# Fitting a helical minibinder to a bacterial HPt domain

The target is a bacterial HPt domain-containing protein: MNNKQNSPNNMDANPKKYRLQAHAHLKRELSMDDEQVINVLGTLSVPLKASLQSVEKAYKEQDLKATATTAHSLKGALLNLGLDELAELAKTIEQTSATGERVTHVKRLVYLQEALHHIIREED

The starting design is a 78-residue minibinder: SEETKKRLIELIIELLDLVRLPPGEYSEESLREAREKYERVRRIAEGSEDKKIKDRFLFIAEALYEEFLEKYAEAKAQ

Predicted complex (target, then binder):
Amino acid sequence: MNNKQNSPNNMDANPKKYRLQAHAHLKRELSMDDEQVINVLGTLSVPLKASLQSVEKAYKEQDLKATATTAHSLKGALLNLGLDELAELAKTIEQTSATGERVTHVKRLVYLQEALHHIIREED
Amino acid sequence: SEETKKRLIELIIELLDLVRLPPGEYSEESLREAREKYERVRRIAEGSEDKKIKDRFLFIAEALYEEFLEKYAEAKAQ
């Protein structure tokens, strides 16, 4: 039985695919060449990393309200990059934190951190 | 609208060109240009009824303008 193929929070994908998705999204949305998109992604890495760090800080402090608020902002940033699968992870963090439910997000946060590392770095 | 989006894209490209200036070409003129283009993006995007256009282009423009300001400050510190 493979529930991963039907899960909205799929965390088994190769995180390098998200750089390709963000690149294609920006190239299409901004009518830029590949070099221009690489530069824009580098520029956007700063606020994107800061947004994830804000979620991580709020989560480590067990501040559910701040976790929901910062996760909402991260979700928006990910949607602006066309990263719908990653935005679903942030949405899950937002929604469960807003309900006051105690839900562990360590795996989601680690996956988001790994994905953003590959989005930001010009590897391969 | 499509015309509004095209205008925003042109301004974003111009901001990117300013961010990519060679180190010796950061000047008070380039600062005025970057500030002016950023403010035009803000006016057009904030005047848009399309929330996605507003959020998307402001997110990108703010990041580009902040990077420009950092590079400008570095060039003047040298």
């Amino acid at each position: 039985m493979n529930n991963k193929q039907n899960s909205p929070n799929n965390m088994d994908a190769n995180p390098k695919k998200y750089r390709l998705q963000a690149h294609a999204h920006l190239k299409r949305e901004l009518s830029m060449d590949d070099e221009q998109v690489i530069n824009v992604l580098g520029t956007l890495s700063v606020p994107l990393k800061a947004s994830l760090q804000s979620v991580e800080k709020a989560y480590k402090e067990q501040d559910l309200k701040a976790t929901a608020t910062t996760a909402h902002s991260l979700k928006g940033a990910l949607l602006n990059l066309g990263l719908d699968e990653l935005a679903e992870l942030a949405k899950t963090i937002e929604q469960t934190s807003a309900t006051g439910e105690r839900v562990t997000h360590v795996k989601r946060l680690v996956y988001l951190q790994e994905a953003l590392h590959h989005i930001i770095r010009e590897e391969d | 609208s499509e015309e509004t989006k095209k205008r925003l894209i042109e301004l974003i490209i111009e901001l990117l060109d300013l961010v990519r200036l060679p180190p010796g070409e950061y000047s008070e003129e380039s600062l005025r240009e970057a500030r002016e283009k950023y403010e035009r993006v803000r006016r057009i995007a904030e005047g848009s009824e399309d929330k996605k256009i507003k959020d998307r282009f402001l997110f990108i423009a703010e990041a580009l303008y902040e990077e420009f300001l950092e590079k400008y400050a570095e060039a003047k510190a040298q």

The site is mostly helical. It runs from the target's Glu29 and Leu30, through a loop holding Ser31 and Met32, along a helix bearing Asn39, Val40, Thr43, Leu44, Pro47 and Leu48, and across to Ala77, Asn80 and Leu81. The binder meets it with helix 1 and helix 3.

Every structure and effect described here comes from computation, with nothing measured. Each round mutates the best design so far and is compared with it.

## Helix 3 along the target's Thr43 and Leu30

Round 1 changes leucine 64 to phenylalanine, on helix 3, where the leucine rests against the target's Thr43. Computed binding goes down sharply. The model cannot place this variant reliably, so there are no new contacts to interpret. The ring may be too bulky with the surrounding binder residues as they stand.

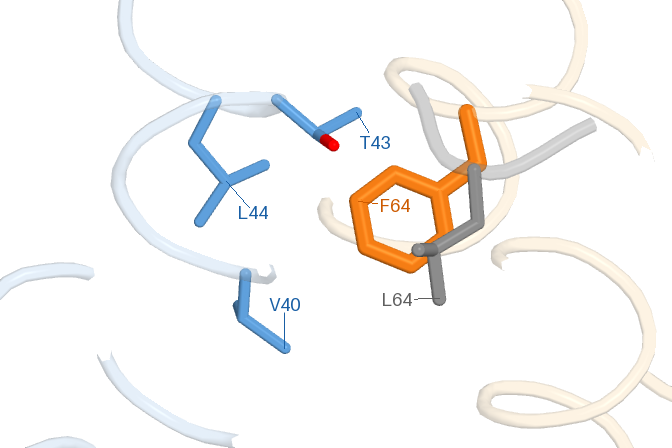
Leucine 64 to phenylalanine near the target's Val40, Thr43 and Leu44, with the old side chain gray, the new one orange and target residues blue. Throughout, dashed lines are the polar contacts of just the one model drawn; the discussion ignores those that don't recur across predictions.

Round 2 pairs phenylalanine 57 to tyrosine with leucine 64 to isoleucine. The old side chains touch the target's Leu30 and Thr43, respectively. The variant is predicted to bind far more weakly. Both contacts survive, and the tyrosine adds a hydrogen bond to the target's Glu29, so the contacts do not explain the loss. The starting design stays.

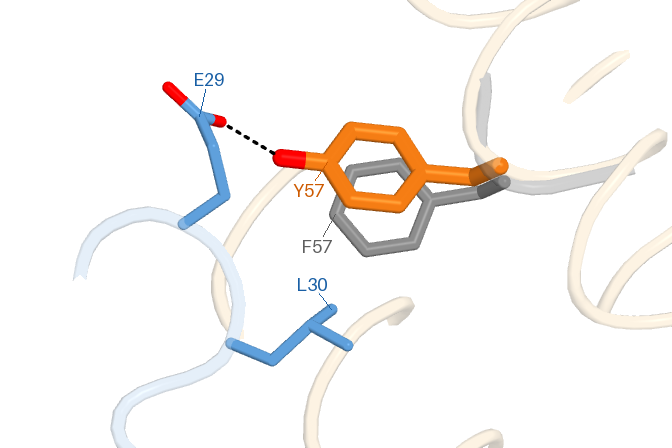
Phenylalanine 57 to tyrosine, with the target's Glu29 and Leu30.

Round 3 changes alanine 63 to methionine, at a spot on helix 3 that lies against the target's Thr43 and Pro47. Predicted binding is much weaker. No dependable complex emerges. An alanine in direct contact implies that the helices come close here, and a long side chain probably holds them apart.

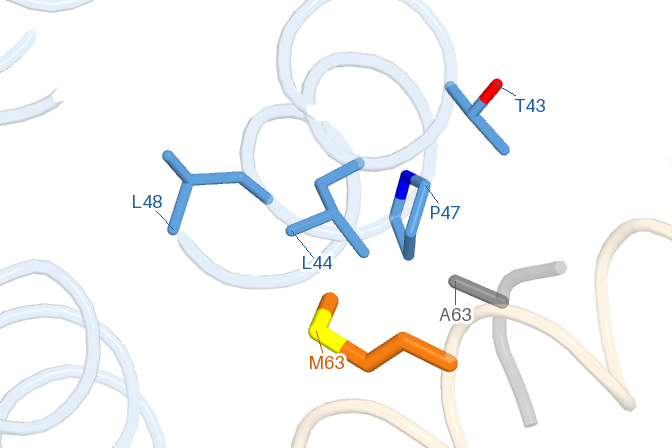
Alanine 63 to methionine, with the target's Thr43, Leu44, Pro47 and Leu48.

## Both helices and the polar rim

Round 4 combines isoleucine 9 to leucine, on helix 1, with aspartate 55 to serine, on helix 3. Ile9 touches the target's Leu30, while Asp55 only grazes its Asn80. Predicted binding is reduced. Leu9 keeps its contact and Ser55 hydrogen-bonds to Asn80, but the binder's Ile13 loses the target's Met32. That lost nonpolar packing may outweigh the new bond.

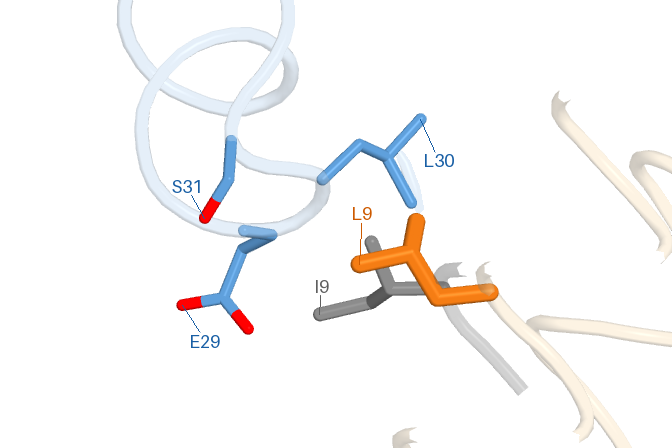
Isoleucine 9 to leucine, with the target's Glu29, Leu30 and Ser31.

Round 5 makes three mutations: isoleucine 12 to leucine, phenylalanine 59 to isoleucine and glutamate 67 to tyrosine. On the target, Ile12 brushes Met32, Phe59 covers Leu44, Pro47 and Ala77, and Glu67 hydrogen-bonds to Thr43. By the model, this variant is far less likely to bind. Its placement is uncertain. Giving up a broad ring and a polar anchor could each be costly, but their effects cannot be separated.

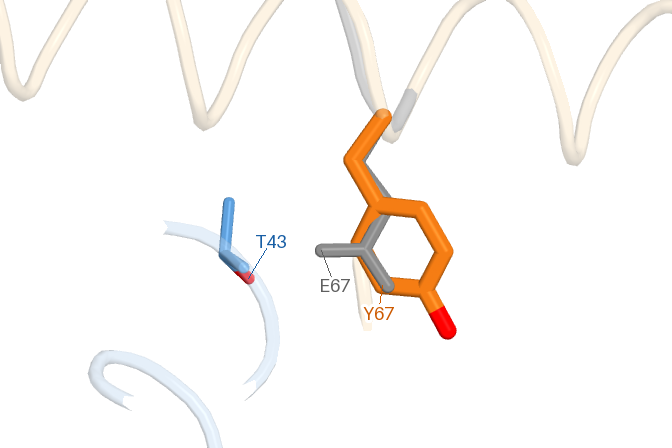
Glutamate 67 to tyrosine beside the target's Thr43, with the variant overlaid on the earlier design's pose.

In round 6 the mutation is arginine 56 to histidine, which replaces a salt bridge partner of the target's Glu29. Computed binding goes down. The histidine leans on Glu29 and hydrogen-bonds to the backbone of the target's Asn80. Elsewhere, the binder's Leu16 loses Met32 and its Phe59 loses Pro47, suggesting that the new bond does not make up for the lost charge pair and looser packing.

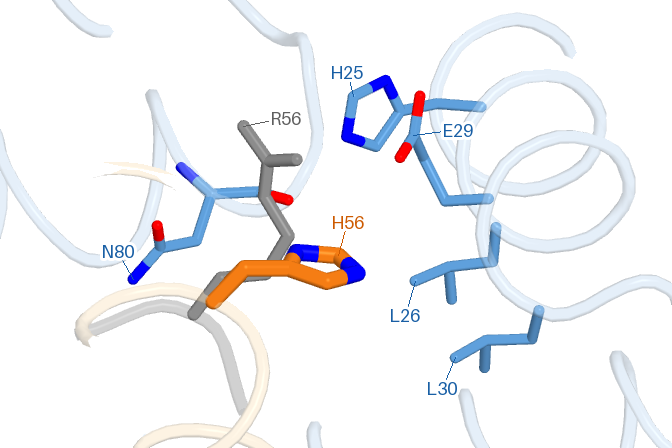
Arginine 56 to histidine, with the target's His25, Leu26, Glu29, Leu30 and Asn80.

Round 7 changes arginine 20 to glutamate. This helix 1 arginine forms a salt bridge with the target's Glu35 and lies against its Asn39. The design is predicted to bind more weakly. Glu20 hydrogen-bonds to Asn39, but the salt bridge is gone, and a negative charge near Glu35 is probably unwelcome.

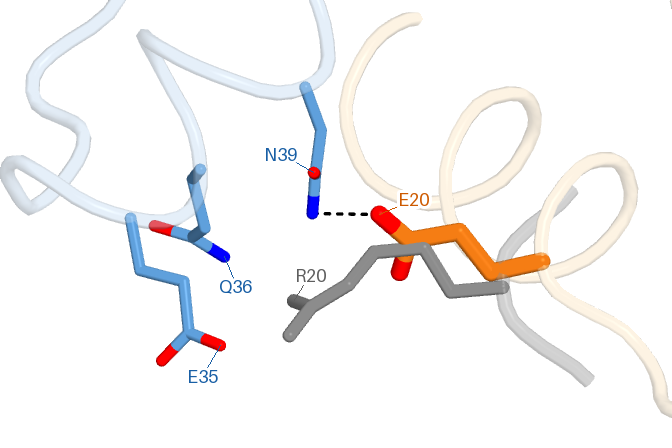
Arginine 20 to glutamate, with the target's Glu35, Gln36 and Asn39.

Round 8 brings together isoleucine 13 to glutamate, isoleucine 60 to leucine and glutamate 67 to glycine. Ile13 touches the target's Met32, Ile60 its Leu30 and Leu44, and Glu67 its Thr43. Predicted binding is greatly reduced. The model finds no convincing arrangement. A charge against methionine and a helix-loosening glycine are both plausible causes, and the leucine cannot be judged separately.

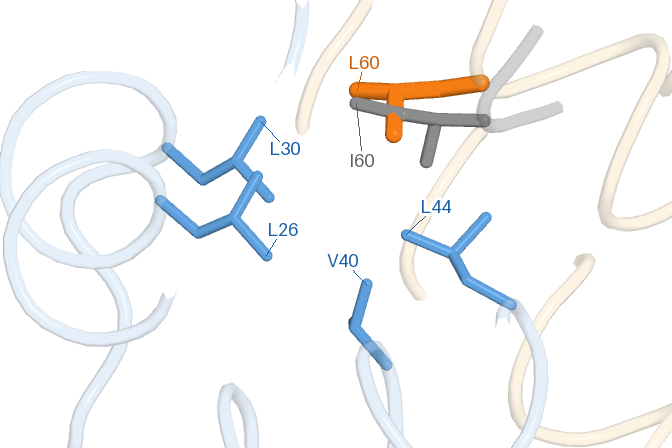
Isoleucine 60 to leucine, with the target's Leu26, Leu30, Val40 and Leu44.

Round 9 tries isoleucine 9 to leucine, arginine 20 to methionine and leucine 64 to histidine. The old residues meet the target at Leu30, at Glu35 and Asn39, and at Thr43, in that order. Computed binding drops a long way. Without a trustworthy structure, the removed salt bridge and the more polar side chain at 64 are only suspects.

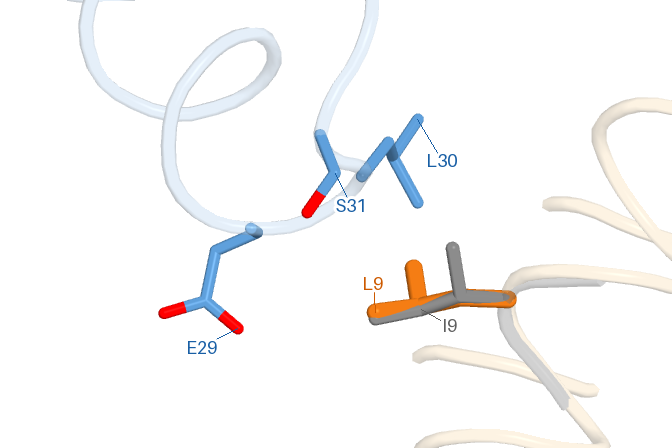
Isoleucine 9 to leucine near the target's Glu29, Leu30 and Ser31, with the variant overlaid on the earlier design's pose.

## Around the target's Glu29 and the adjoining loop

Round 10 changes arginine 56 to alanine, again replacing the residue that pairs with the target's Glu29. Predicted binding is weaker. Ala56 touches the target's Leu30 and the binder shifts. Its Glu2 and Ile9 now reach the target's Ser31, and its Lys5 trades a salt bridge with Glu29 for a backbone hydrogen bond. Ile9 leaves Leu30 and Ile13 leaves Met32. The new position seems to give up more than it gains.

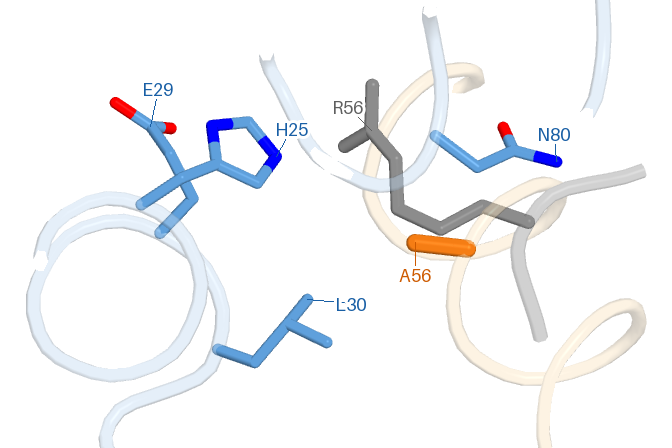
Arginine 56 to alanine, with the target's His25, Glu29, Leu30 and Asn80.

Round 11 combines lysine 5 to asparagine, isoleucine 9 to arginine and leucine 64 to isoleucine. Lys5 forms a salt bridge with the target's Glu29, Ile9 touches its Leu30, and Leu64 its Thr43. The model rates binding far less likely. It offers no reliable complex, perhaps because a charge pair disappears while a new charge lands beside a leucine. The starting design is still the best design so far.

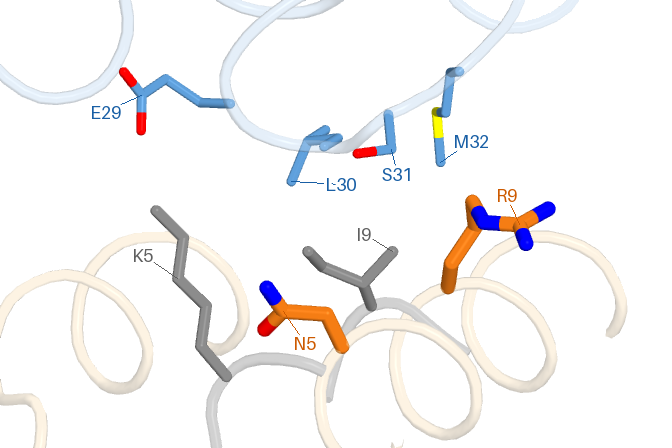
Isoleucine 9 to arginine and lysine 5 to asparagine, with the target's Glu29, Leu30, Ser31 and Met32.

## The patch between the target's Leu44 and Asn80

Round 12 changes phenylalanine 59 to tryptophan, where the ring sits on the target's Leu44, Pro47 and Ala77. Predicted binding is improved. Trp59 keeps those contacts and extends to the target's Asn80 and Leu81. The larger ring probably covers more of this mostly nonpolar patch, and the mutation is carried forward.

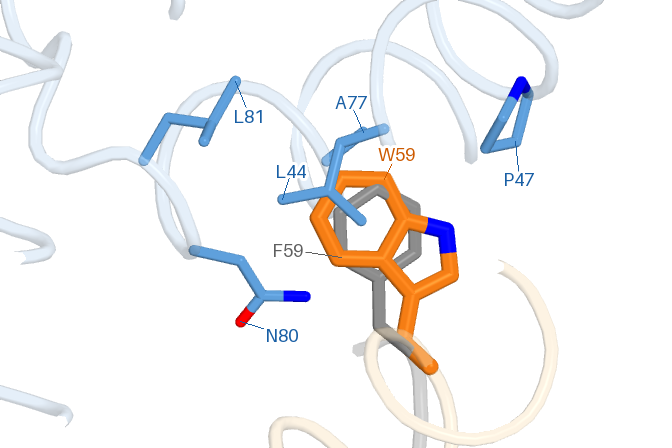
Phenylalanine 59 to tryptophan, with the target's Leu44, Pro47, Ala77, Asn80 and Leu81.

Round 13 adds aspartate 55 to serine, arginine 56 to alanine and leucine 64 to phenylalanine. Asp55 has no lasting target contact, Arg56 pairs with the target's Glu29, and Leu64 touches its Thr43. The design is predicted to bind more tightly, and all three mutations are kept.

The binder shifts. Ser55 hydrogen-bonds to the target's Asn80, Ala56 nestles against Leu30 and Asn80, and Phe64 spans Val40, Thr43 and Leu44. On helix 1, Glu2 gains a hydrogen bond to Ser31 and Lys5 one to the Glu29 backbone, while Arg20 loses its salt bridge. Ala56 and Phe64 each lowered predicted binding alone, so their value appears to depend on context. Perhaps the shift, with Trp59 present, makes room for the ring at 64.

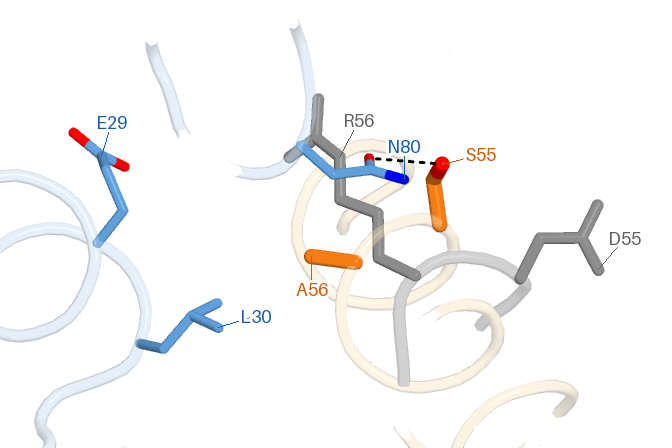
Arginine 56 to alanine and aspartate 55 to serine, with the target's Glu29, Leu30 and Asn80.

## The central face around the target's Val40 and Leu44

Round 14 pairs leucine 16 to isoleucine with isoleucine 60 to proline. Leu16 now touches the target's Asn39, Val40 and Thr43, and Ile60 its Val40 and Leu44. Computed binding goes down steeply. The model cannot settle on a complex. Proline lacks the backbone hydrogen a helix needs and probably distorts helix 3, though the mutation at 16 may contribute.

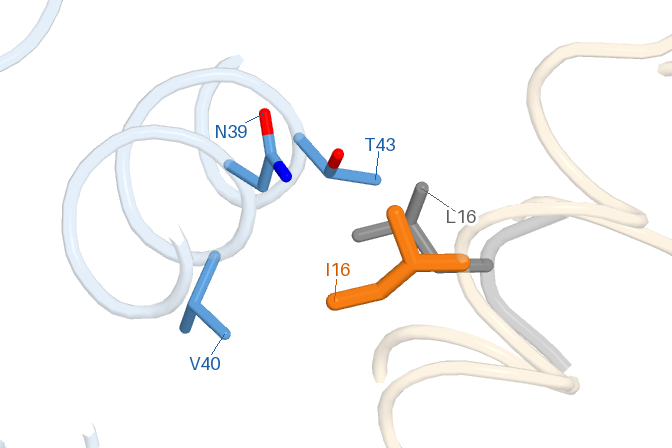
Leucine 16 to isoleucine, with the target's Asn39, Val40 and Thr43.

Round 15 tries alanine 63 to valine and phenylalanine 64 to leucine. Ala63 touches the target's Pro47, and Phe64 its Val40, Thr43 and Leu44. Predicted binding is reduced. Val63 adds Leu44, but Leu64 reaches only Thr43, and the binder's Glu67 loses the target's Val46. Thinner coverage at 64 or crowding at 63 could be responsible.

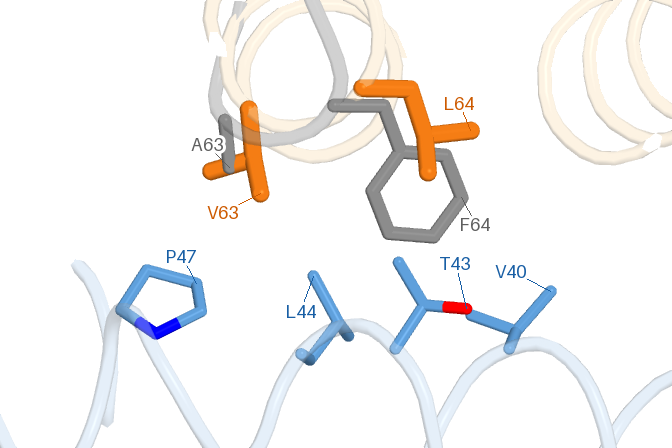
Phenylalanine 64 to leucine and alanine 63 to valine, with the target's Val40, Thr43, Leu44 and Pro47.

Round 16 combines isoleucine 53 to tyrosine with tryptophan 59 to valine. Ile53 skims the target's Glu29 and Leu30, while Trp59 covers its Leu44, Leu48, Ala77, Asn80 and Leu81. The variant is predicted to bind much more weakly. No credible placement results. Valine probably leaves much of the patch bare, although the tyrosine's share is unknown.

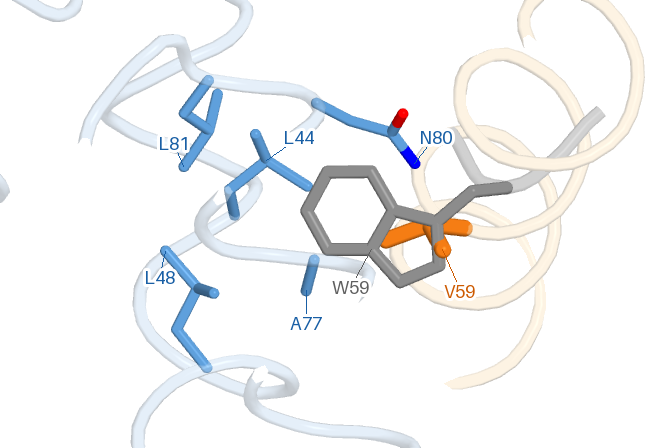
Tryptophan 59 to valine, with the target's Leu44, Leu48, Ala77, Asn80 and Leu81.

## Helix 1 at the target's loop, with positions on helix 3

Round 17 changes isoleucine 9 to leucine and alanine 63 to serine. Ile9 now meets the target's Met32 and Gln36, and Ala63 its Pro47. Computed binding goes up, making this the best design so far. Leu9 stays on Met32 and Ser63 on Pro47, while the binder's Lys5 and Leu16 lose some packing. The contacts do not account for the gain, and neither mutation can take the credit alone.

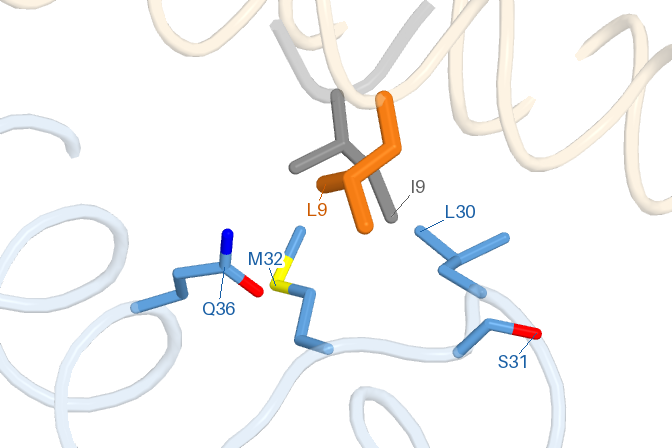
Isoleucine 9 to leucine, with the target's Leu30, Ser31, Met32 and Gln36.

Round 18 tries lysine 5 to histidine, arginine 20 to leucine and tryptophan 59 to phenylalanine. Lys5 hydrogen-bonds to the target's Ser31 and Glu29 backbone, Arg20 to its Asn39, and Trp59 covers the Leu44 patch. Predicted binding is far weaker. His5 bonds to the backbone of Glu29 and Leu30 but not to Ser31, Leu20 only brushes Thr43, and Phe59 falls short of Leu48. The smaller ring probably contributes, as round 12 suggests, and so may the lost polar contacts.

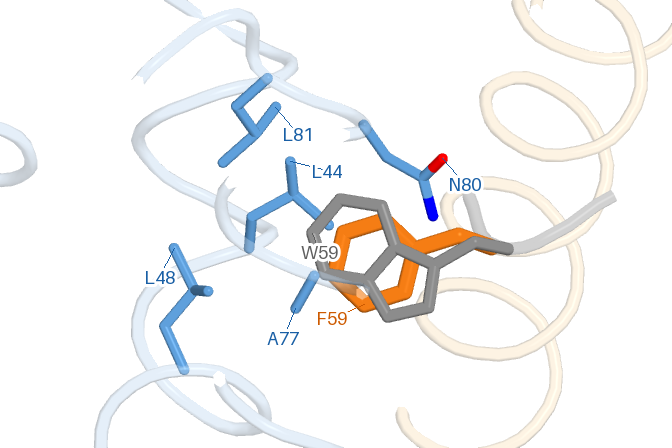
Tryptophan 59 to phenylalanine, with the target's Leu44, Leu48, Ala77, Asn80 and Leu81.

Round 19 combines leucine 9 to serine, leucine 16 to valine and isoleucine 60 to threonine. Leu9 touches the target's Met32, Leu16 its Asn39 and Thr43, and Ile60 lightly meets its Leu30, Met32, Val40 and Leu44. By the model, this design is less likely to bind. Ser9 hydrogen-bonds to the Leu30 backbone, and the binder's Ile12 and Ile13 join it on Met32. However, Val16 and Thr60 make only faint contact, Lys5 loses its hydrogen bonds, and Ala56 leaves Leu30. The smaller side chains probably fill the interface less well.

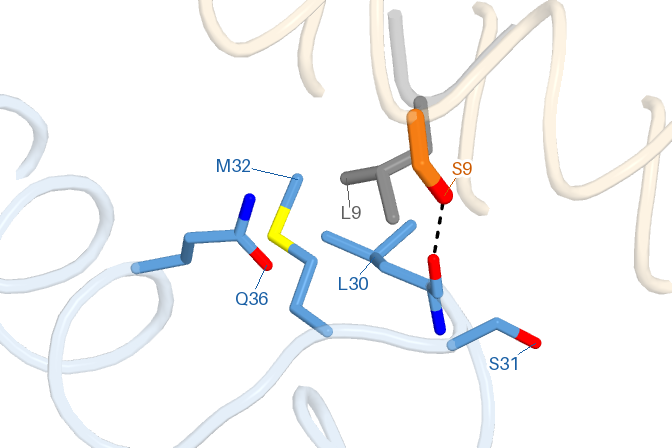
Leucine 9 to serine, with the target's Leu30, Ser31, Met32 and Gln36.

## What the target wants from a binder

The best design overall comes from round 17 and carries Leu9, Ser55, Ala56, Trp59, Ser63 and Phe64. Its interface is modelled with confidence, and it is predicted to bind far more tightly than the start.

Its sequence is: SEETKKRLLELIIELLDLVRLPPGEYSEESLREAREKYERVRRIAEGSEDKKIKSAFLWIAESFYEEFLEKYAEAKAQ

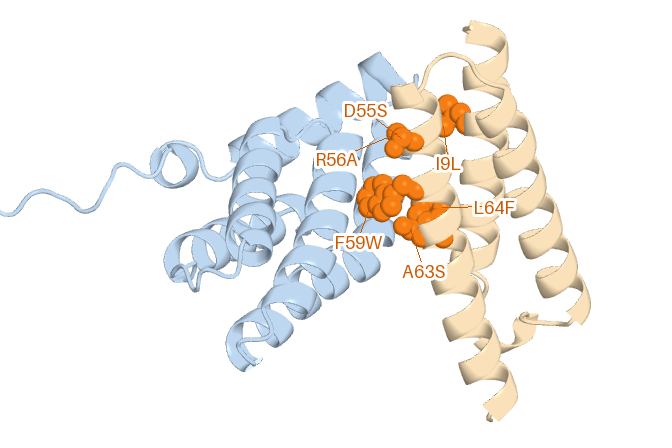
The final complex, with the target pale blue, the binder pale orange and side chains that differ from the start as orange spheres.

The predictions favor a large aromatic residue at binder position 59, with tryptophan covering the target's Leu44, Leu48, Ala77, Asn80 and Leu81. This is the only gain traced to a single mutation. With it in place, they favor a set: Ser55 and Ala56 close to the target's Asn80, and Phe64 across its Val40, Thr43 and Leu44. Position 63 seems to need a small side chain against the target's Pro47.

Nonpolar binder residues supply most of the remaining contact: Ile53 and Phe57 on the target's Leu30, Leu9 on Met32, Ile13 on Gln36, and Leu16 on Asn39 and Thr43. At the edges, the binder's Lys5 hydrogen-bonds to the target's Ser31 and Glu29 backbone, Arg20 bonds to Asn39, and Glu67 rests against Val46.

The predictions disfavor a long side chain at 63, a negative charge at 20, and Ala56 or Phe64 introduced alone into the starting design. On the less direct evidence of combined mutations, they also argue against small residues at 59, charges at 9 or 13, and proline or glycine within helix 3.